# Mutating a nanobody against an ArsR family regulator

The target is an ArsR family transcriptional regulator from Eubacteriales.

Target sequence: MPVFQPPGTINAQTHLPNEDLTLELADFYKVFGDCSRLRILFTLLDNELYVNEIAEILGMSQSAVSHQLRILRQHKLVKVKKEGKTSIYSLGDDHVYRILTQGLEHLSH

Starting nanobody, numbered sequentially along the chain: QVQLVESGGGLVQAGGSLRLSCAASGFSISTYNAHWYRQAPGKEREWVAAISRRGLITHYADSVKGRFTISRDNAKNTVYLQMNSLKPEDTAVYYCNVRRIDSSGTFEAYWGQGTQVTVSS

Computed backbone of the complex, before any changes:
């Protein structure tokens, strides 16, 4: 029978997440560690865009953009709203916005 | 009533300039991203430019980069497209679009009726 613990619990004594959460967090950061995925995420800062617009902005094919958006959506970094046969994308939540902007701020001082 | 109205279109010679305006009434555009699209005769509508709701982030189609500038004045409830170095290929009906997905996941979008831009050689 399952015993449930609160998700996201951090060990106060060591300031460490549990091992499963640490692995999940590492996988999360690996999704950010791709230039094409970062470029897509940056187009969505304060924006909601269709696939063809992202493709035009980045000079990528729509199929390449769609592939990367599927990966980003699977990790909840973007969300999608379907409008008939088209889909509009935005950042998954405000945390994604903050991660992107904090990374840029760090690199620029 | 809620509406977007484009203005500023017209006939201009190649190399000339026009400034399009998109005025919203009945709602505030300050929480919406804004876009310009265009549709030439016999062609599909194409995206031209985007500006984020705070006005800090802009994007342009390659065909207009360096020639067109999107801007917004949220206090005047208006979006602009400054079009410089116009070419005959820029001849189209230009449409304003504003859209957002709010925190509850509701998608909202409005379109204007369009304004004709004709660039003669």
């Amino acid at each position: 029978m399952p015993v449930f613990q609160p998700p996201g619990t951090i060990n106060a004594q060591t300031h460490l997440p549990n091992e499963d959460l640490t692995l999940e967090l590492a996988d999360f950061y690996k999704v950010f560690g791709d230039c094409s995925r970062l470029r897509i995420l940056f187009t969505l800062l304060d924006n909601e865009l269709y696939v063809n617009e992202i493709a035009e902005i980045l000079g990528m094919s729509q199929s390449a953009v769609s592939h990367q958006l599927r990966i980003l959506r699977q990790h909840k970094l973007v969300k999608v709203k379907k409008e008939g046969k088209t889909s509009i994308y935005s950042l998954g939540d405000d945390h994604v916005y903050r991660i992107l902007t904090q990374g840029l701020e760090h690199l620029s001082h | 009533q809620v509406q977007l109205v484009e203005s500023g279109g017209g006939l201009v010679q190649a190399g000339g300039s026009l400034r399009l305006s998109c005025a919203a009434s009945g709602f505030s555009i300050s929480t919406y991203n804004a876009h310009w699209y265009r549709q030439a005769p016999g062609k599909e509508r194409e995206w031209v430019a985007a500006i984020s709701r705070r006005g800090l982030i802009t994007h342009y189609a390659d065909s207009v980069k360096g020639r067109f500038t999107i801007s917004r004045d949220n206090a005047k409830n208006t979006v602009y497209l400054q079009m410089n170095s116009l070419k005959p290929e820029d001849t189209a009906v230009y449409y304003c679009n504003v859209r957002r997905i709010d925190s509850s996941g509701t998608f909202e979008a409005y379109w204007g009726q369009g304004t004709q831009v004709t660039v003669s050689s």

All structures and outcomes here are computed rather than measured, so every statement about binding is a prediction from a modeled interface.

## R99Y

What happens when R99, in the binder's CDR3 loop, trades its positive charge for an aromatic ring?

Result: The mutant scores far below the starting design, which remains the baseline. R99 forms a salt bridge with target E53, hydrogen-bonds to the backbone of target E48, and lies against target Y50 and I88. With tyrosine, the binder cannot be placed reliably, probably because a rigid, neutral ring cannot supply arginine's combination of reach and charge.

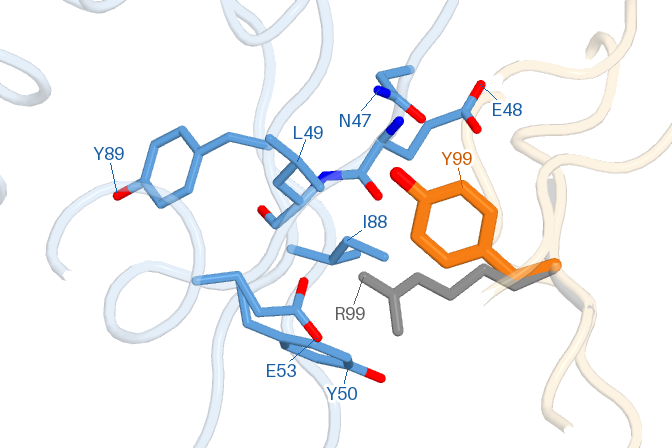
R99Y laid onto the earlier pose, with the old side chain gray, the new one orange, and target residues including E48, Y50, E53 and I88 blue. Throughout, dashed lines are the polar contacts of just the one model drawn; some don't hold up in repeat predictions, and the text doesn't count them.

## T106D

Does a negative charge at position 106 of CDR3 make a difference?

Result: This mutant scores about level with the baseline and is not kept. T106 has no steady contact with the target, and D106 only grazes target K81. An opposite charge nearby does not guarantee a useful salt bridge.

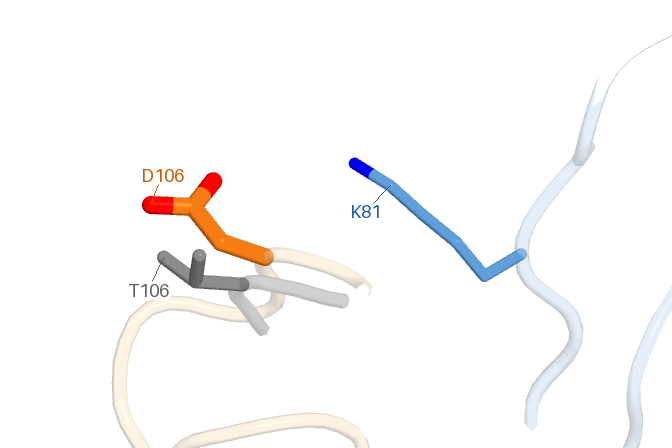
T106D with target K81.

## R54Y, G105D and A109R

Suppose CDR2 exchanges an arginine for tyrosine while CDR3 takes on an aspartate and an arginine. Where does the combination land?

Result: It scores above the baseline, and all three mutations are carried forward. Where G105 only brushed target K81, D105 hydrogen-bonds to it through the binder's backbone and forms a salt bridge with target K79. A109 had no steady partner, whereas R109 makes a hydrogen bond to target Y50 and a salt bridge with target E83. Binder R99 also settles against target E48.

Position 54, meanwhile, loses its salt bridge with target D46. The new charge pairs plausibly outweigh that loss, though this mutant cannot divide the credit.

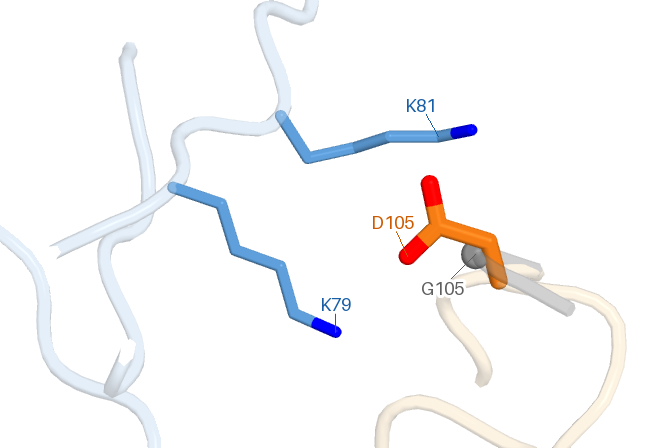
G105D with target K79 and K81.

## N33S, R53S and R99T

How does the binder fare with a small hydroxyl side chain substituted into each of its CDRs?

Result: The mutant scores far below the baseline and is dropped. In the baseline, binder N33 hydrogen-bonds to target N47 and E48, binder R53 pairs with target E48, and binder R99 pairs with target E53. The mutant yields no dependable complex. Short, neutral replacements probably leave these acids without partners, but no single mutation can be blamed.

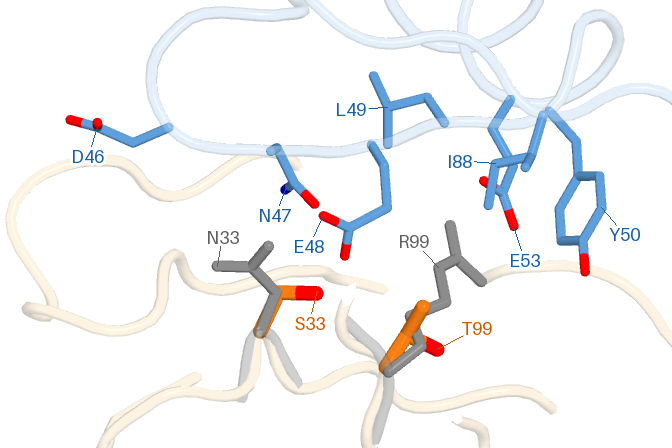
R99T and N33S laid onto the earlier pose, with target residues including N47, E48, Y50 and E53.

## N33F, R53G and D105L

What if position 33 in CDR1 becomes aromatic, position 53 in CDR2 becomes glycine, and position 105 in CDR3 becomes leucine?

Result: This combination scores far below the baseline, which stands. The new side chains cannot reproduce the hydrogen bonds from N33 to target N47 and E48, or the salt bridges from R53 to target E48 and from D105 to target K79. The binder's placement becomes uncertain, so lost polar pairing is a likely explanation for the set as a whole.

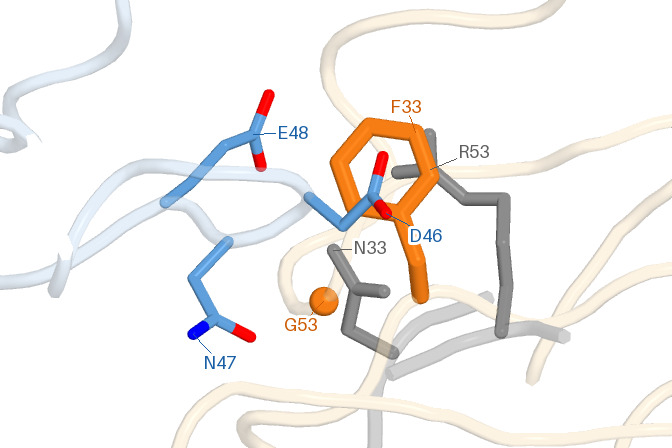
N33F and R53G with target D46, N47 and E48.

## R109P

What does proline do at position 109, near the end of CDR3?

Result: The mutant scores far below the baseline, so R109 stays. Proline cannot offer arginine's hydrogen bond to target Y50 or its salt bridge with target E83, and no trustworthy binding arrangement emerges. Proline also restricts the backbone and lacks an amide hydrogen, so it may distort the loop.

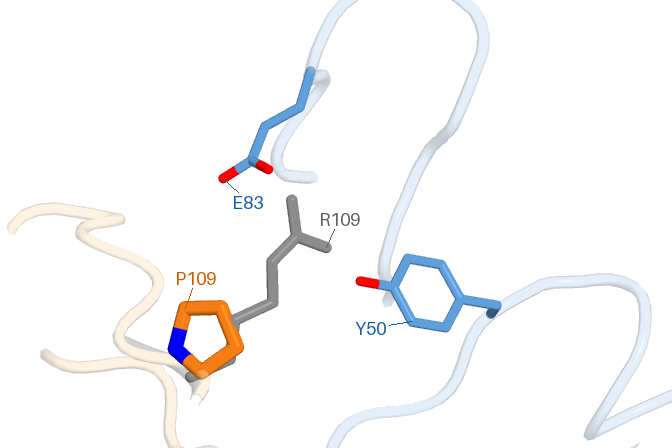
R109P laid onto the earlier pose, with target Y50 and E83.

## R99W

Tryptophan offers a broad ring system and a hydrogen-bond donor. How does it compare with arginine at binder position 99?

Result: It scores far below the baseline and is set aside. R99 lies along target E48, Y50 and I88 while pairing with target E53, whereas the mutant has no well-defined position on the target. As with tyrosine, aromatic surface seems a poor substitute for a flexible, positive side chain.

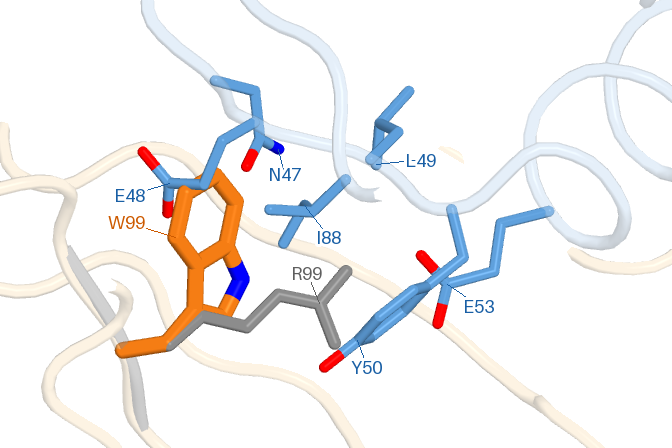
R99W laid onto the earlier pose, with target residues including E48, Y50, E53 and I88.

## F107K

Now an aromatic residue in CDR3 becomes a positive one. Which way does the design move?

Result: F107K scores far below the baseline and is not kept. F107 rests against target E83 and I88, and with lysine the complex is no longer predicted with confidence. Although lysine could in principle pair with target E83, the site appears to prefer a broad nonpolar face against target I88.

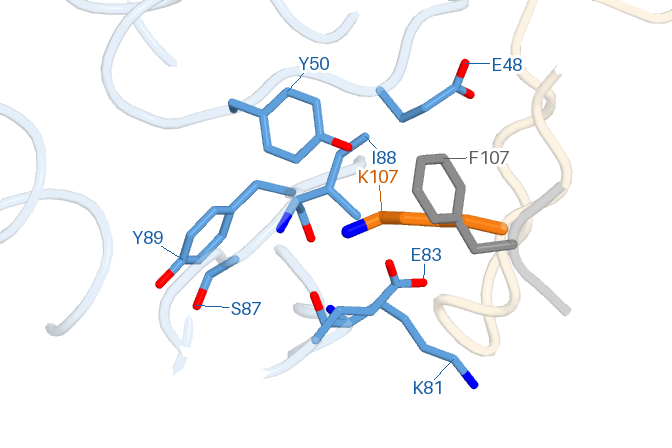
F107K laid onto the earlier pose, with target residues including Y50, K81, E83 and I88.

## R109E

What follows from reversing the charge at binder position 109?

Result: The mutant scores below the baseline, and arginine is retained. E109 still hydrogen-bonds to target Y50, but the salt bridge with target E83 is gone, and the two acids may repel. The setback is smaller than with proline, perhaps because glutamate preserves both the hydrogen bond and an ordinary backbone.

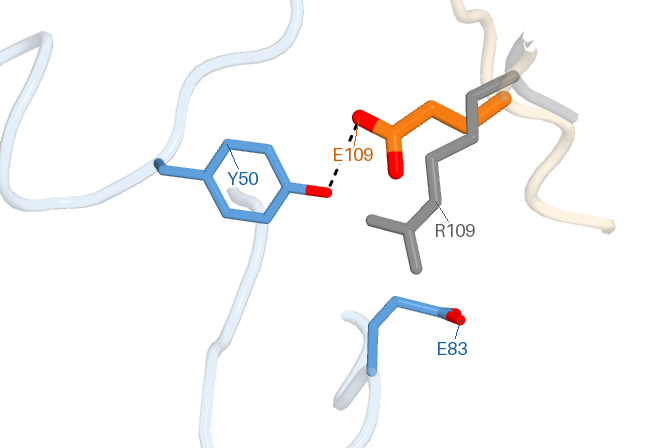
R109E with target Y50 and E83.

## S52A, I57V and I101A

Consider trimming three binder side chains, two in CDR2 and one in CDR3. What is the effect?

Result: Together they score far below the baseline and are discarded. Before the change, binder S52 lightly touches target D46, binder I57 leans on target L45 and D46, and binder I101 lies against target E48. Afterward, no reliable fit is found. Several modest losses of surface contact may add up, although their shares cannot be separated.

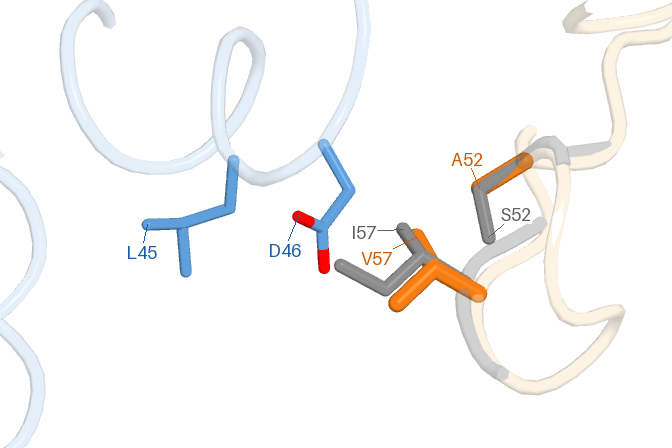
I57V and S52A laid onto the earlier pose, with target L45 and D46.

## S52T

Threonine keeps serine's hydroxyl and adds a methyl group. Does that matter at position 52 in CDR2?

Result: The mutant scores above the baseline and takes its place. S52 made only glancing contact with target D46, while T52 sits against both D46 and N47 of the target. The methyl group probably fills a little space beside this target loop without sacrificing polarity.

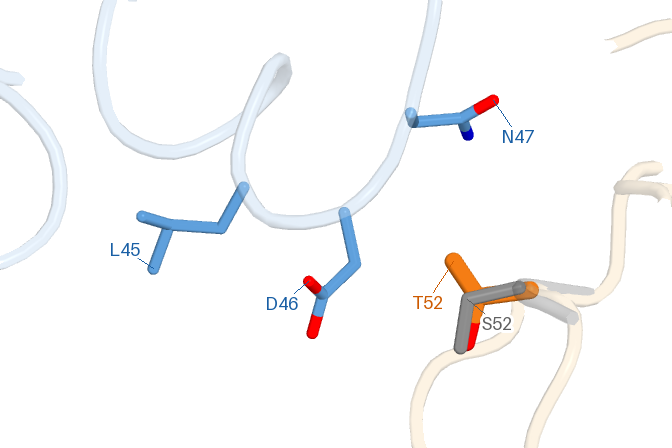
S52T with target L45, D46 and N47.

## I101F

What comes of a larger hydrophobic side chain at position 101 in CDR3?

Result: I101F scores below the baseline, so isoleucine stays. F101 still touches target E48 and also reaches target K81 and S90, but the hydrogen bond from its backbone to target E48 disappears. Binder D105 also loses its backbone hydrogen bond and salt bridge with target K81. The ring seems to gain its surface contact at the expense of more valuable polar interactions.

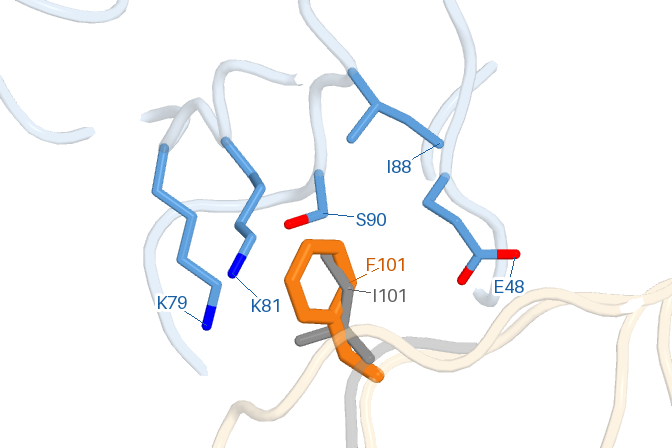
I101F with target E48, K79, K81, I88 and S90.

## D105A

How does the design respond when binder D105 is cut back to alanine?

Result: It scores below the baseline, which is unchanged. In this baseline, D105 forms salt bridges with target K79 and K81. A105 keeps the backbone hydrogen bond to target K81 but loses the charge pairing, which suggests that the carboxylate contributes in its own right.

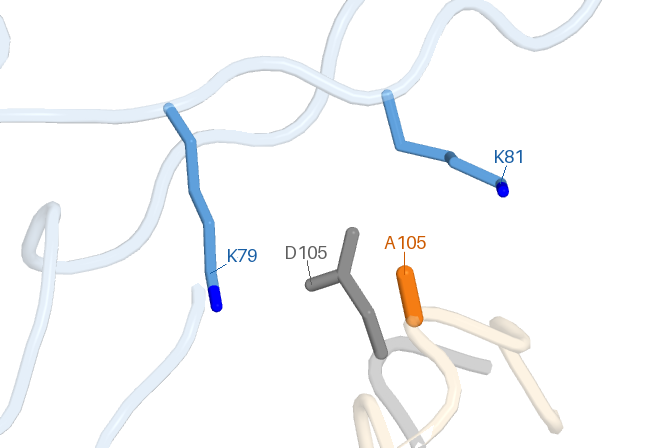
D105A with target K79 and K81.

## D105P

And what about proline at the same position?

Result: This mutant scores far below the baseline and is dropped, with no dependable model of the complex. Like alanine, proline gives up the salt bridges with target K79 and K81. It may also disrupt the backbone hydrogen bond to target K81 or bend CDR3, which would explain the larger fall.

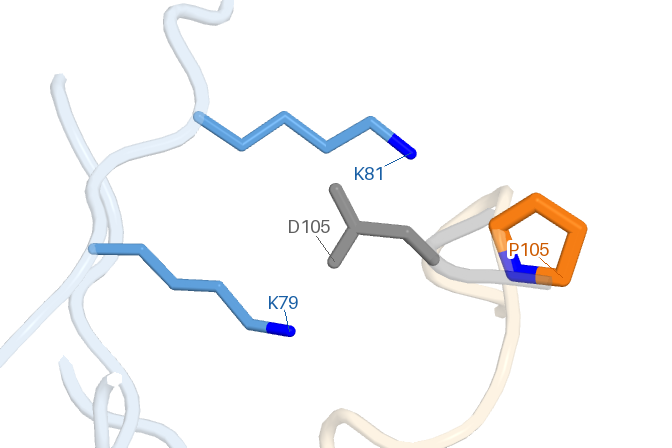
D105P with target K79 and K81.

## R53V

What happens when R53 in CDR2 becomes a short, branched valine?

Result: The mutant scores far below the baseline, so R53 remains. Its salt bridge with target E48 is lost, and V53 finds no steady partner. Binder N33 also loses its hydrogen bond to target N47, suggesting that the arginine both complements this acidic loop and helps hold CDR1 against it.

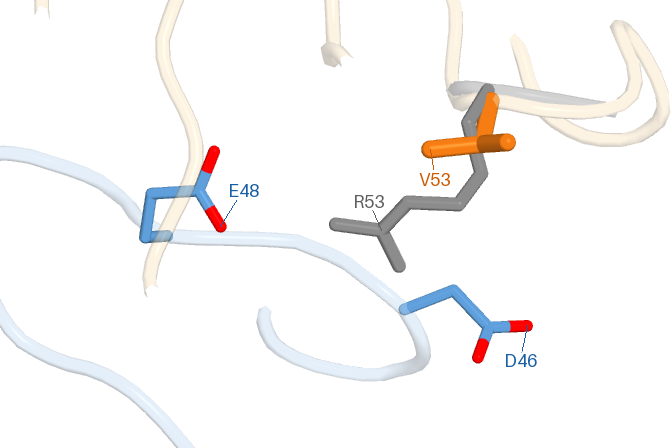
R53V with target D46 and E48.

## T52L, R99Y and D105E

Take a leucine in CDR2, together with a tyrosine and a longer acid in CDR3. How do they compare with the baseline?

Result: They score far below it, and none is kept. The mutations alter the residues that meet target D46 and N47 (binder T52), target E53 and its surroundings (binder R99), and target K79 and K81 (binder D105). The resulting complex is too uncertain to interpret. R99Y alone caused a large drop earlier and may suffice here, so little can be concluded about the other two.

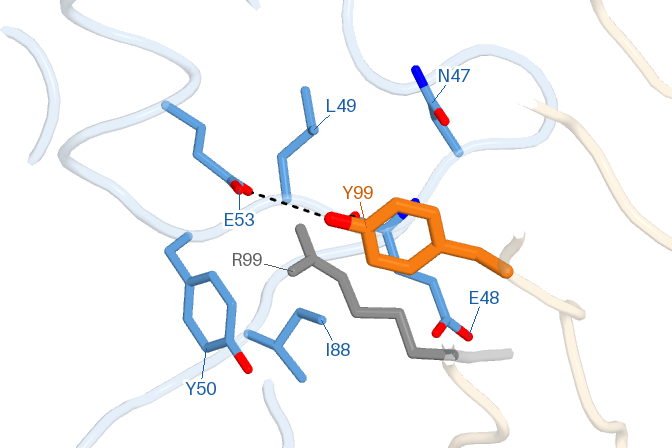
R99Y with target residues including E48, Y50, E53 and I88.

## G55N

What changes when the flexible glycine at position 55 in CDR2 becomes asparagine?

Result: G55N scores above the baseline and is carried forward. G55 had no steady target contact, whereas N55 rests against target D46 and hydrogen-bonds to it through the binder's backbone. Its neighbors join in: binder T52 gains a hydrogen bond to the same aspartate, and binder Y54 gains both close contact and a backbone hydrogen bond with it. The benefit therefore seems to come from CDR2 as a whole settling around target D46.

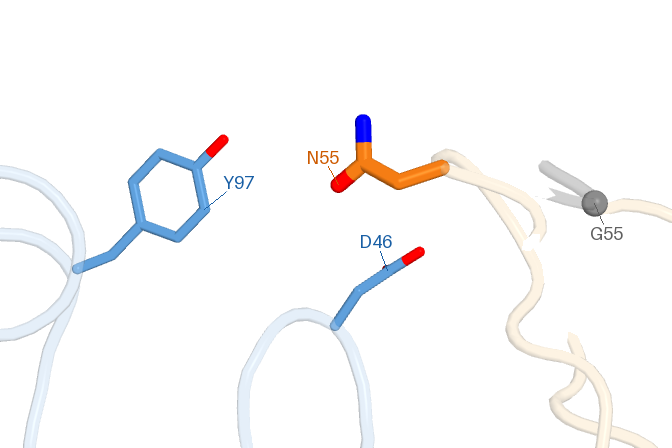
G55N, with the old binder laid onto the new pose, alongside target D46 and Y97.

## R99E

How does a negative charge fare at binder position 99?

Result: The mutant scores far below the baseline and is rejected. Glutamate puts an acid where arginine paired with target E53 and hydrogen-bonded to the backbone of target E48, and the binder no longer finds a convincing position. Repulsion is plausible, but the neutral aromatic replacements also fell far, so losing arginine is the common thread.

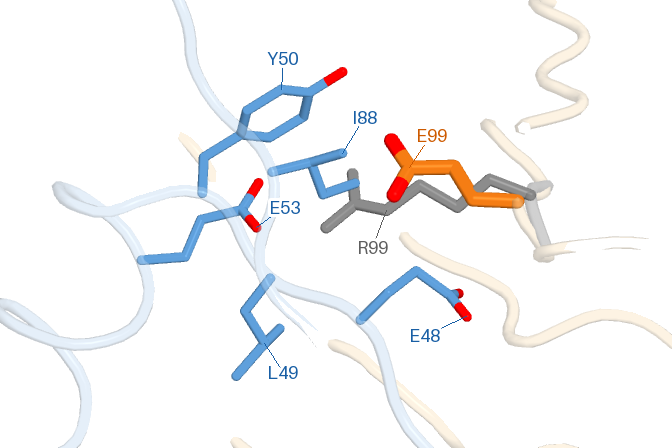
R99E laid onto the earlier pose, with target E48, L49, Y50, E53 and I88.

## E108Y

Does it matter if E108 in CDR3 becomes tyrosine?

Result: E108Y scores below the baseline and is not adopted. Neither side chain has a steady target contact, so direct contacts do not explain the result. Elsewhere, binder F107 gains contact with target K81, while the salt bridges from binder R53 to target D46 and from binder D105 to target K81 disappear. An indirect shift of the loops is one possible cause.

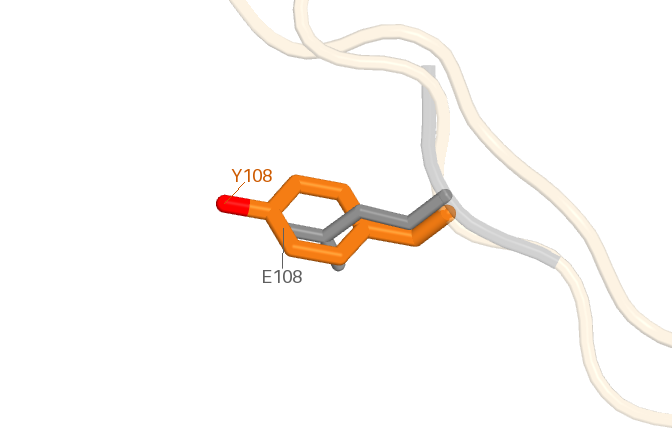
E108Y, with no target residue close enough to be drawn.

## The final design

The best design overall is the baseline established by G55N. It carries S52T, R54Y, G55N, G105D and A109R, scores far above the starting nanobody, and has a confidently predicted interface.

Final sequence: QVQLVESGGGLVQAGGSLRLSCAASGFSISTYNAHWYRQAPGKEREWVAAITRYNLITHYADSVKGRFTISRDNAKNTVYLQMNSLKPEDTAVYYCNVRRIDSSDTFERYWGQGTQVTVSS

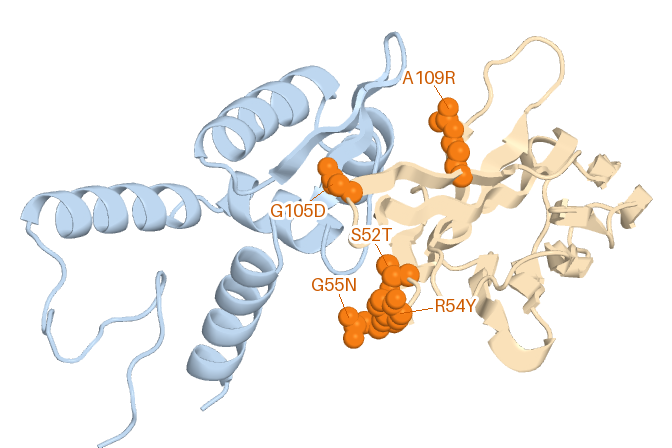
The whole final complex, with the target pale blue, the binder pale orange, and side chains that differ from the start as orange spheres.

## What does this target want from a binder?

The predictions favor charges matched to each patch of the target. In CDR3, that means arginine at 99 for target E53 and the surface around target E48, Y50 and I88; aspartate at 105 for target K79 and K81; and arginine at 109 for target Y50 and E83. Among these charges, isoleucine at 101 fits against target E48, and phenylalanine at 107 covers target E83 and I88.

At the target loop from D46 to E48, the predictions favor a close, polar fit from CDR2, with threonine at 52, arginine at 53 and asparagine at 55. Binder N33 adds hydrogen bonds there, though it is never mutated alone. The binder's Y37, W47, H59, A61 and D62 meet the target helix bearing E53, E56 and I57, and their preferences remain untested.

The predictions argue against removing or reversing the paired charges, placing proline at binder position 105 or 109, and using an aromatic ring at 99, phenylalanine at 101 or lysine at 107. They also favor keeping binder E108, a reminder that a residue can matter without steadily touching the target.